Client: The target is a DUF4258 domain-containing protein: MELRFYLDSATGQPHIRNHGVDEEEVEDVLTNPGEDRPGRDGSRVAIGRTASGRYLKVVYVRDPKQDSVFVITAYELRGKPLLAYRRRQRRKHR

The starting minibinder is: QNLSKADKEYIKIEEKALKDHIKMYKQMKKQGAPEAEEFSKLLDQQSKLIDILKENEDLDMEELDKYDNQFYDIMVQKVQLEREAESN

The predicted pose of the binder on its target:
Amino acid sequence: MELRFYLDSATGQPHIRNHGVDEEEVEDVLTNPGEDRPGRDGSRVAIGRTASGRYLKVVYVRDPKQDSVFVITAYELRGKPLLAYRRRQRRKHR
Amino acid sequence: QNLSKADKEYIKIEEKALKDHIKMYKQMKKQGAPEAEEFSKLLDQQSKLIDILKENEDLDMEELDKYDNQFYDIMVQKVQLEREAESN
């Protein structure tokens, strides 16, 4: 599965870099997400932990003709959204 | 619950994206791209959400998740319109 990243037109850099997230961290999450669900308008939302222990929310679309994933944005979960995710994970493993 | 630092960083990122996408809208409009009008409506929606976040720094967890979902939904739609405009 190939990962492609939305680039900011002004900088030519992946948009996720604005959130302090790099491509390897997104790959970590998408390889083994704790949660991966449908989003709006055909998008998907994955939540998981990176190798370094950060928790990310990754918003992406599938490109099935190209066997690839187009990553639109990602950002670190902290505070209340992270607590909610951890609560959902505990319920799954009961 | 102290989310204000993360919220402020998120708002700055959304404002930067809005500024970049306003420039993109102007290019779409200059080139006569049919996607330009829908793109501008999404920019207006994003601007309204940014204003809401700026006015409500102590939102609870459910409210923050709701706004995060709206921002990503808008971002998906803008990116999809951008890709369509570049294909033409």
């Amino acid at each position: 599965m190939e990962l492609r990243f939305y680039l900011d037109s002004a900088t030519g850099q992946p948009h996720i870099r604005n959130h302090g997230v790099d491509e390897e961290e997104v790959e970590d999450v998408l390889t083994n997400p704790g949660e991966d669900r449908p989003g709006r308008d055909g998008s998907r939302v994955a939540i998981g932990r990176t190798a370094s222990g950060r928790y990310l929310k990754v918003v992406y679309v599938r490109d099935p003709k190209q066997d690839s994933v187009f990553v639109i944005t990602a950002y670190e979960l902290r505070g209340k959204p992270l607590l909610a995710y951890r609560r959902r994970q505990r319920r799954k493993h009961r | 619950q102290n989310l204000s630092k993360a919220d402020k960083e998120y708002i700055k990122i959304e404002e930067k994206a809005l500024k970049d996408h306003i420039k993109m809208y102007k290019q779409m409009k200059k080139q006569g791209a049919p996607e330009a009008e829908e793109f501008s409506k999404l920019l207006d929606q994003q601007s309204k959400l940014i204003d809401i976040l700026k006015e409500n720094e102590d939102l609870d967890m459910e409210e923050l998740d709701k706004y995060d979902n709206q921002f990503y939904d808008i971002m998906v739609q803008k990116v999809q319109l951008e890709r369509e405009a570049e294909s033409n």

Consultant: Every structure and outcome here is inferred from computational predictions, not measured.

Client: What does H21Y/D68V/R83G do?

Consultant: It is predicted to diminish binding. Originally, binder His21 hydrogen-bonds to target Tyr6, binder Asp68 rests against target Tyr75, and binder Arg83 forms a salt bridge with target Asp63. The variant cannot be placed reliably, so its contacts are unknown. The start remains the current lead.

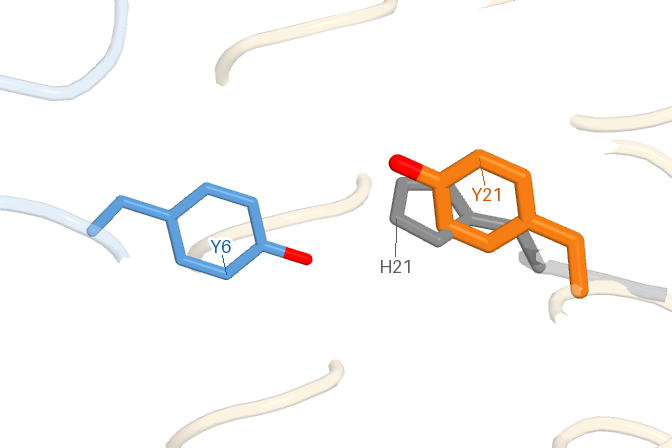
H21Y overlaid on the earlier pose near target Tyr6, with the old side chain gray, the new orange and target residues blue. Only one of the repeated predictions is pictured each time, with dashes for its possible hydrogen bonds; the text goes by what most predictions agree on, which may be fewer bonds.

Client: And I13Y/M75E?

Consultant: Expect a weaker binder. Binder Ile13 lies against target Asn18 and His19, and binder Met75 against target Tyr6 and His15. Added bulk or charge may disturb that packing, but the new arrangement is uncertain.

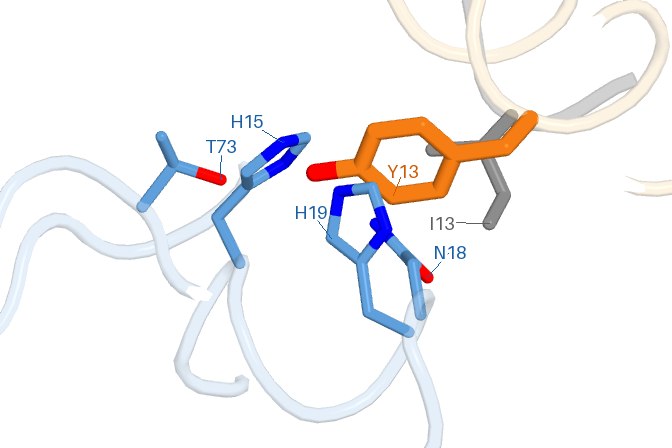
I13Y overlaid on the earlier pose near target His15, Asn18 and His19.

Client: What about L3M?

Consultant: It is predicted to be tolerated, without benefit, so it is not kept. Neither side chain holds a steady target contact from this binder loop, which leaves an accompanying shift in pose unexplained.

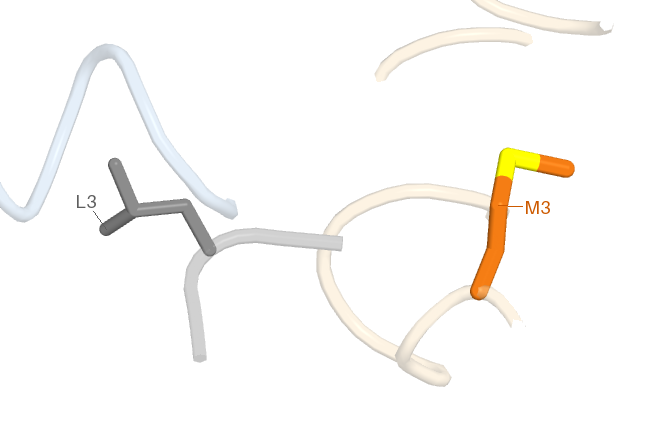
L3M, with the old binder overlaid on the new pose and no target residue nearby.

Client: How does D68A/Q80F/R83E fare?

Consultant: This round is predicted to be damaging. In the binder's third helix, Asp68 meets target Tyr75, while Gln80 only grazes the target. Reversing binder Arg83's charge could turn attraction to target Asp63 into repulsion, though no dependable pose emerges to support that.

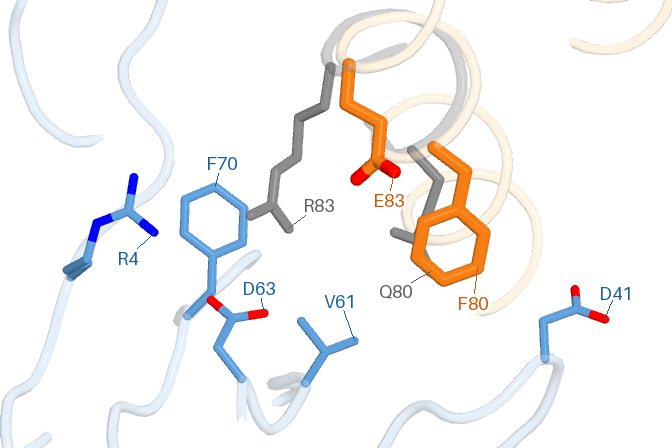
R83E/Q80F overlaid on the earlier pose near target Asp41, Asp63 and Phe70.

Client: What happens with Y72D?

Consultant: It is predicted to boost binding greatly. Binder Tyr72, in the third helix, lies against target Val45 and Val59. Aspartate keeps the Val59 contact, forms a salt bridge with target Lys57 and hydrogen-bonds to target Tyr75. A short carboxylate apparently suits these strands, where an amine and a hydroxyl offer polar partners. This becomes the current lead.

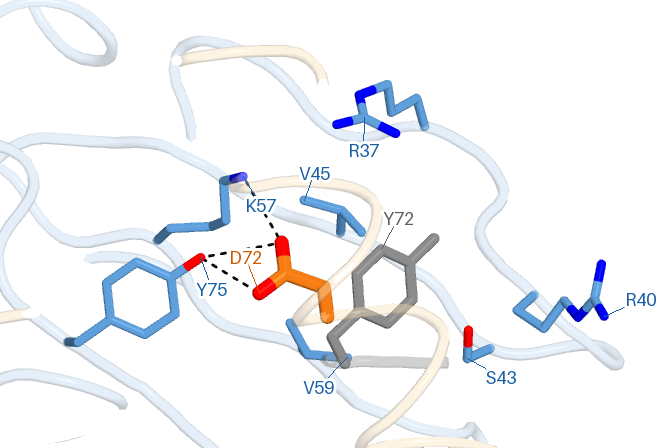
Y72D near target Val45, Lys57, Val59 and Tyr75.

Client: And A6W/L64N/Q77E?

Consultant: Predicted binding is about unchanged. Binder Trp6 still meets target Arg78, and binder Asn64 still meets target Lys80 and Pro81. Binder Glu77 trades glutamine's hydrogen bond to target Arg40 for a salt bridge, perhaps offset by repulsion from target Asp41. None is kept.

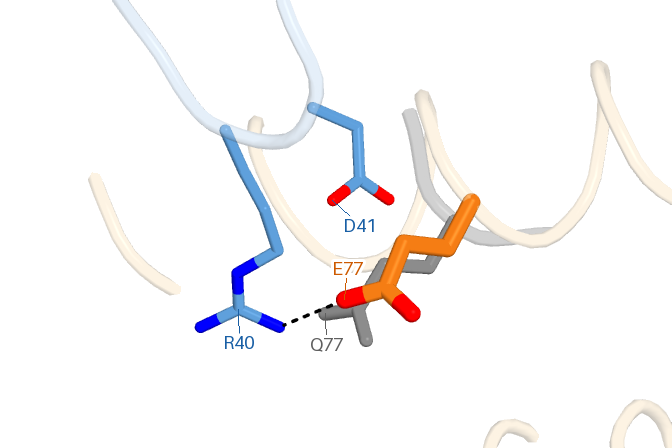
Q77E beside target Arg40 and Asp41.

Client: What does M75T do?

Consultant: It is predicted to be tolerated, but is not carried forward. Binder Met75 nestles against target Tyr6, His15 and Thr73, whereas threonine only brushes target Ile72 and Thr73. Methionine's reach therefore seems dispensable here.

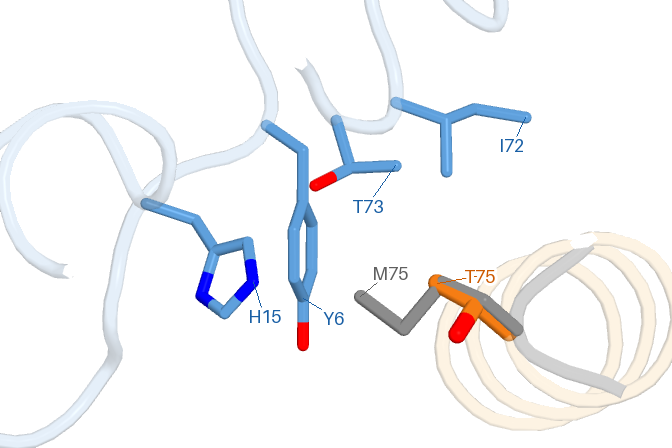
M75T near target Tyr6, His15, Ile72 and Thr73.

Client: How about I13S/K16Q/D60M?

Consultant: That is expected to be a much weaker binder. Binder Ile13 leans on target His19, while binder Lys16 and Asp60 hardly reach the target. Losing isoleucine's bulk may matter, but the variant has no trustworthy pose and the edits cannot be separated.

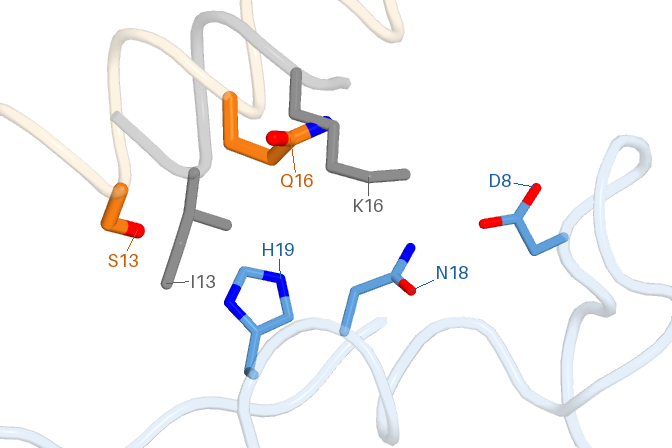
I13S/K16Q overlaid on the earlier pose near target Asp8, Asn18 and His19.

Client: And L59I/L64I/D72A?

Consultant: Together they are predicted to diminish binding. Binder Ala72 loses aspartate's bonds to target Lys57 and Tyr75, a plausible cause. However, binder position 59 also loses a backbone hydrogen bond to target Lys80. Binder Ile64 preserves leucine's packing.

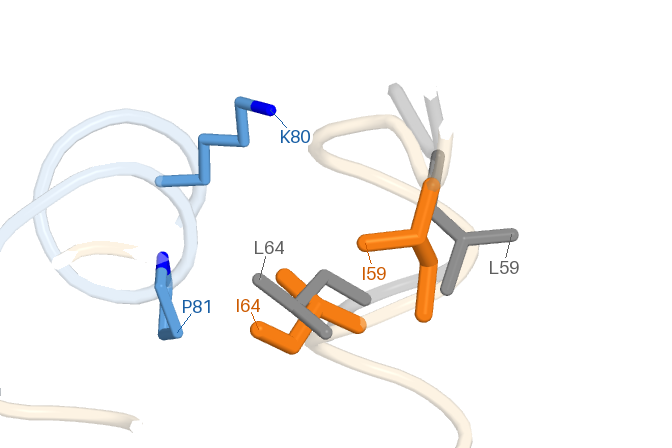
L64I/L59I beside target Lys80 and Pro81.

Client: What about D60N?

Consultant: It is predicted to be neutral, so the current lead stands. Charged or not, this binder loop residue only skims target Lys80.

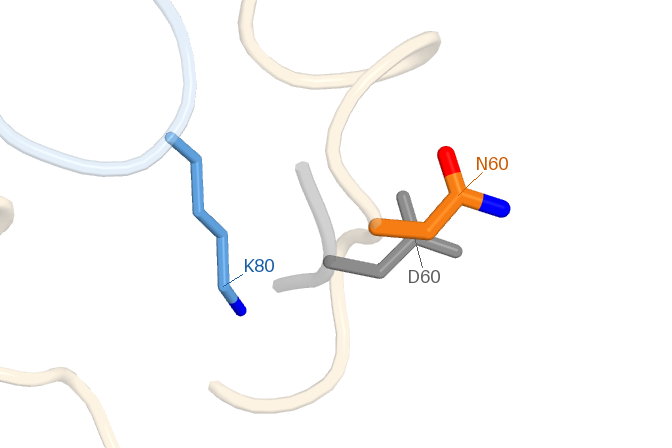
D60N near target Lys80.

Client: How does D72Y/Q77W fare?

Consultant: The pair is predicted to be severely damaging. Binder Tyr72 sits against target Lys57, Val59 and Tyr75 without aspartate's salt bridge or hydrogen bond. Binder Trp77 loses glutamine's hydrogen bond to target Arg40. Aromatic bulk seems a poor substitute for these polar links.

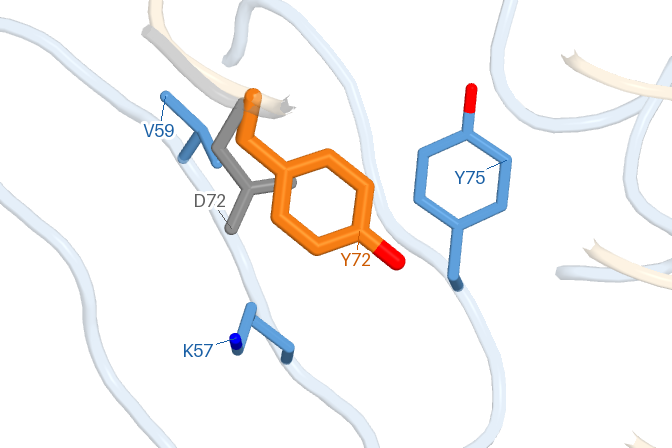
D72Y near target Lys57, Val59 and Tyr75.

Client: And I13S/D65W?

Consultant: A weaker binder is expected. Binder position 13 moves from target His19 to Asn18. Binder Trp65 settles against target Leu77 and Pro81, but gives up aspartate's salt bridge to target Arg88. Either edit could be responsible.

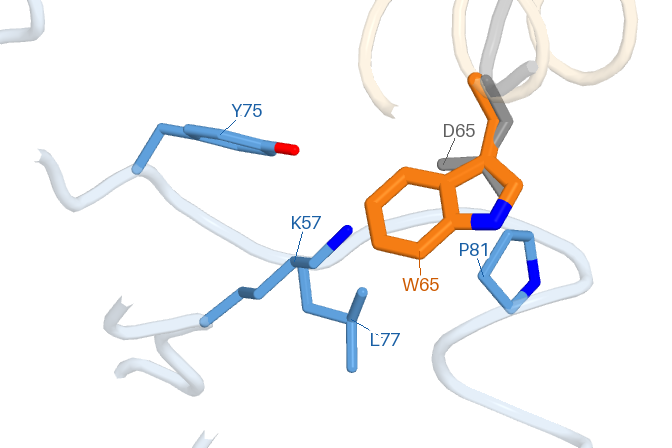
D65W near target Leu77 and Pro81, with the old binder overlaid on the new pose.

Client: What does Y10H/M61D do?

Consultant: It is predicted to be advantageous, and both edits join the current lead. In the binder's first helix, His10 keeps tyrosine's contact with target Tyr75 and adds target His19. Binder Met61 spans target Lys80, Leu83, Ala84 and Arg87, whereas aspartate meets only Lys80. A smaller ring may fit better, or an acid may suit that basic helix; neither is isolated.

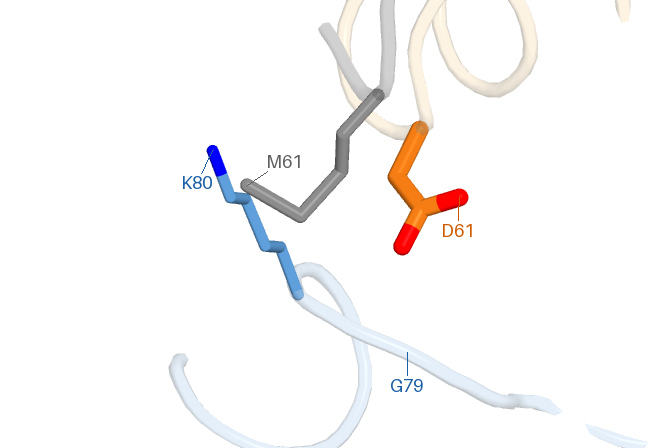
M61D near target Gly79 and Lys80, with the old binder overlaid on the new pose.

Client: What about D72L/Q77I?

Consultant: These edits are predicted to diminish binding sharply. Binder Leu72 retains packing with target Val59 and Tyr75 but loses the polar bonds, suggesting that shape alone is insufficient. Binder position 77 also switches from target Asp41 to Arg40, which may contribute.

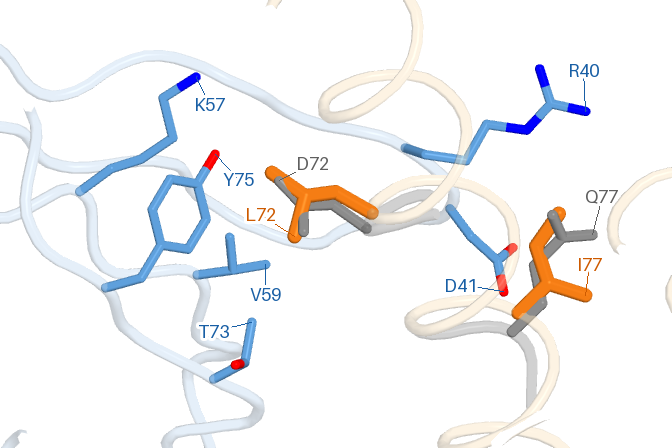
D72L/Q77I near target Arg40, Asp41, Lys57 and Tyr75.

Client: And K16T/V79M/E82F?

Consultant: Expect a far weaker binder, in a different pose. Binder Phe82 loses glutamate's hydrogen bond to target Tyr6, and binder Met79 loses valine's contact with target Phe70. Binder position 16 stays peripheral. Larger side chains may fit this patch poorly.

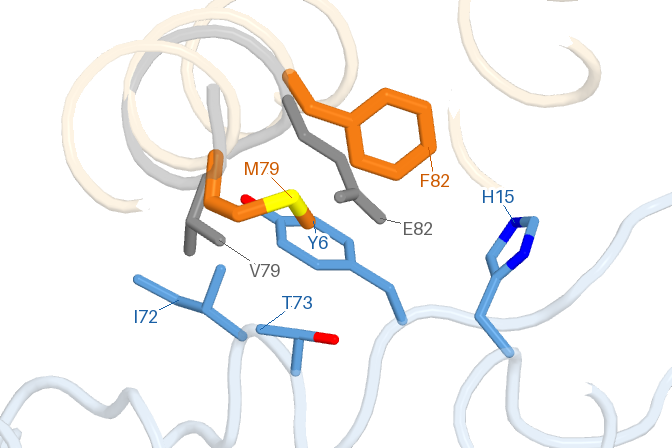
V79M/E82F near target Tyr6 and Ile72, with the old binder overlaid on the new pose.

Client: How does A17Q/D60S/D68F fare?

Consultant: It is expected to be a stronger binder and becomes the current lead. Unlike alanine, binder Gln17 just reaches target Tyr6 and His15. Binder position 60 still lacks steady contact, and binder Phe68, like aspartate, only grazes target Tyr75. These contacts explain little, although a new salt bridge between binder Asp61 and target Lys80 may help.

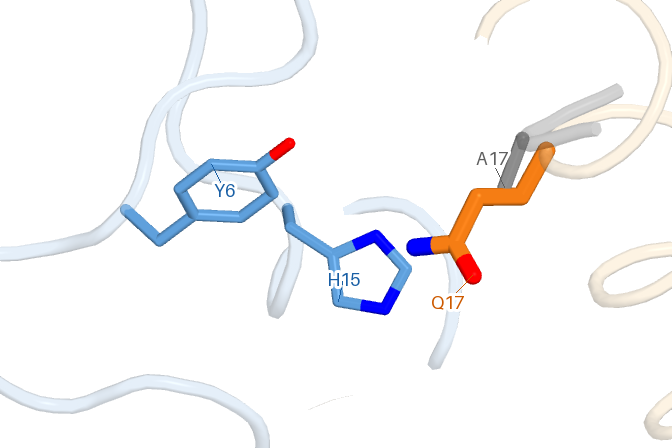
A17Q beside target Tyr6 and His15.

Client: What happens with Q17F/Q77M?

Consultant: The combination is predicted to be damaging. Binder Phe17 sits more fully against target Tyr6 and His15, but binder Met77 touches target Arg40 without glutamine's hydrogen bond. That loss may outweigh the added packing.

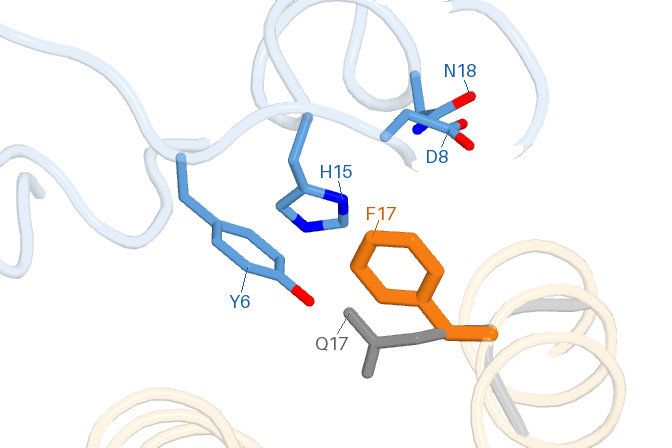
Q17F near target Tyr6 and His15.

Client: And D61V/D65W/D72W?

Consultant: They are predicted to diminish binding greatly. Binder Val61 loses the salt bridge to target Lys80, and binder Trp72 loses the one to target Lys57, despite spreading across the neighboring strands. Binder Trp65 gains closer contact with target Pro81. Broader packing apparently cannot replace charge pairing.

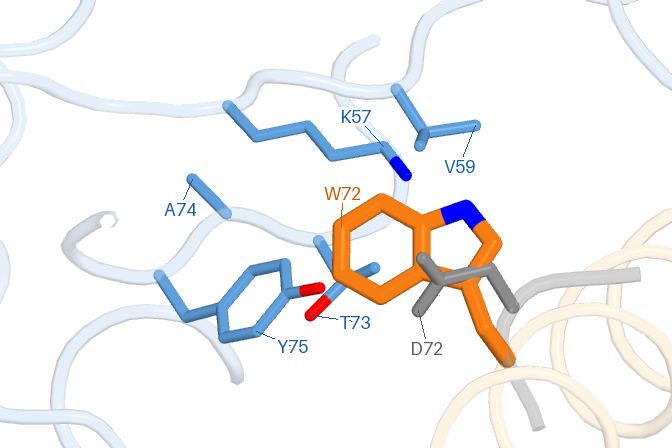
D72W near target Lys57, Val59, Thr73 and Tyr75.

Client: What about H10N/Q17F/V79F?

Consultant: A much weaker binder is expected. Binder Asn10 loses histidine's contacts with target His19 and Tyr75, while binder Phe17 now lies against target His15, Asn18 and His19. Binder Phe79 keeps valine's partners, but the pose shifts and binder His21 loses its hydrogen bond to target Tyr6. The added rings may push the helices out of position.

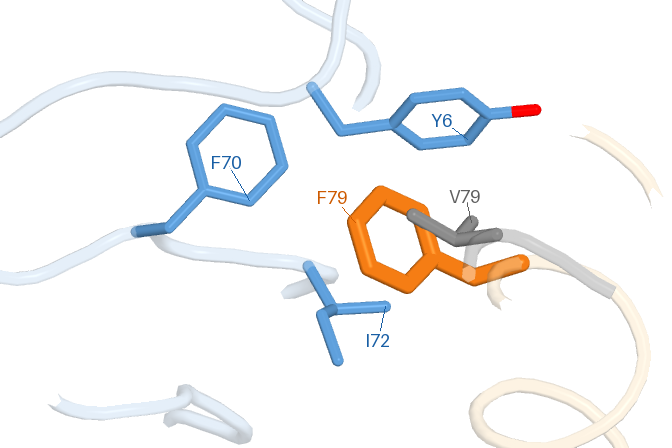
V79F near target Tyr6, Phe70 and Ile72.

Client: Which design comes out best overall?

Consultant: The one carrying Y10H/A17Q/D60S/M61D/D68F/Y72D, expected to be a far stronger binder than the start: QNLSKADKEHIKIEEKQLKDHIKMYKQMKKQGAPEAEEFSKLLDQQSKLIDILKENEDLSDEELDKYFNQFDDIMVQKVQLEREAESN

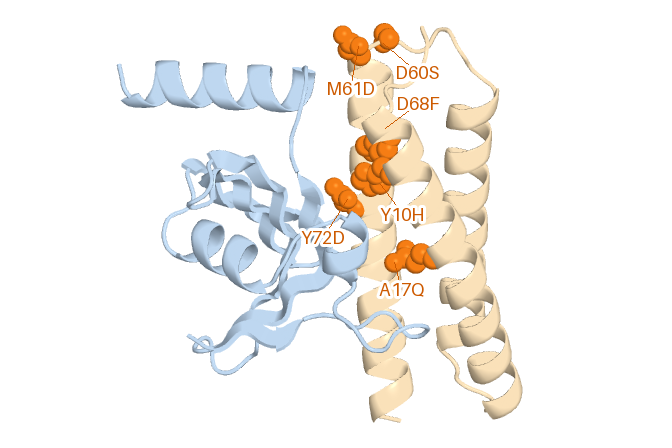
The final complex, with the target pale blue, the binder pale orange and side chains differing from the start as orange spheres.

Client: So what does this target want from a binder?

Consultant: The predictions most clearly favor aspartate at binder position 72, pairing with target Lys57 and Tyr75. With less certainty, since the edits come in groups, they favor binder His10 against target His19 and Tyr75, an acid at binder position 61 near target Lys80, and glutamine or glutamate at binder position 77 beside target Arg40.

The modelled interface also rests on compact hydrophobic side chains: binder Ile13 against target Asn18 and His19, and binder Val76 and Val79 around target Ile72. Binder His21 and Glu82 hydrogen-bond to target Tyr6, and binder Arg83 pairs with target Asp63.

The predictions disfavor replacing binder Asp72 with nonpolar or aromatic residues, as well as combinations that shrink binder Ile13, enlarge binder Val79 or remove binder Arg83. Above all, they argue against trading well-placed polar bonds for hydrophobic bulk.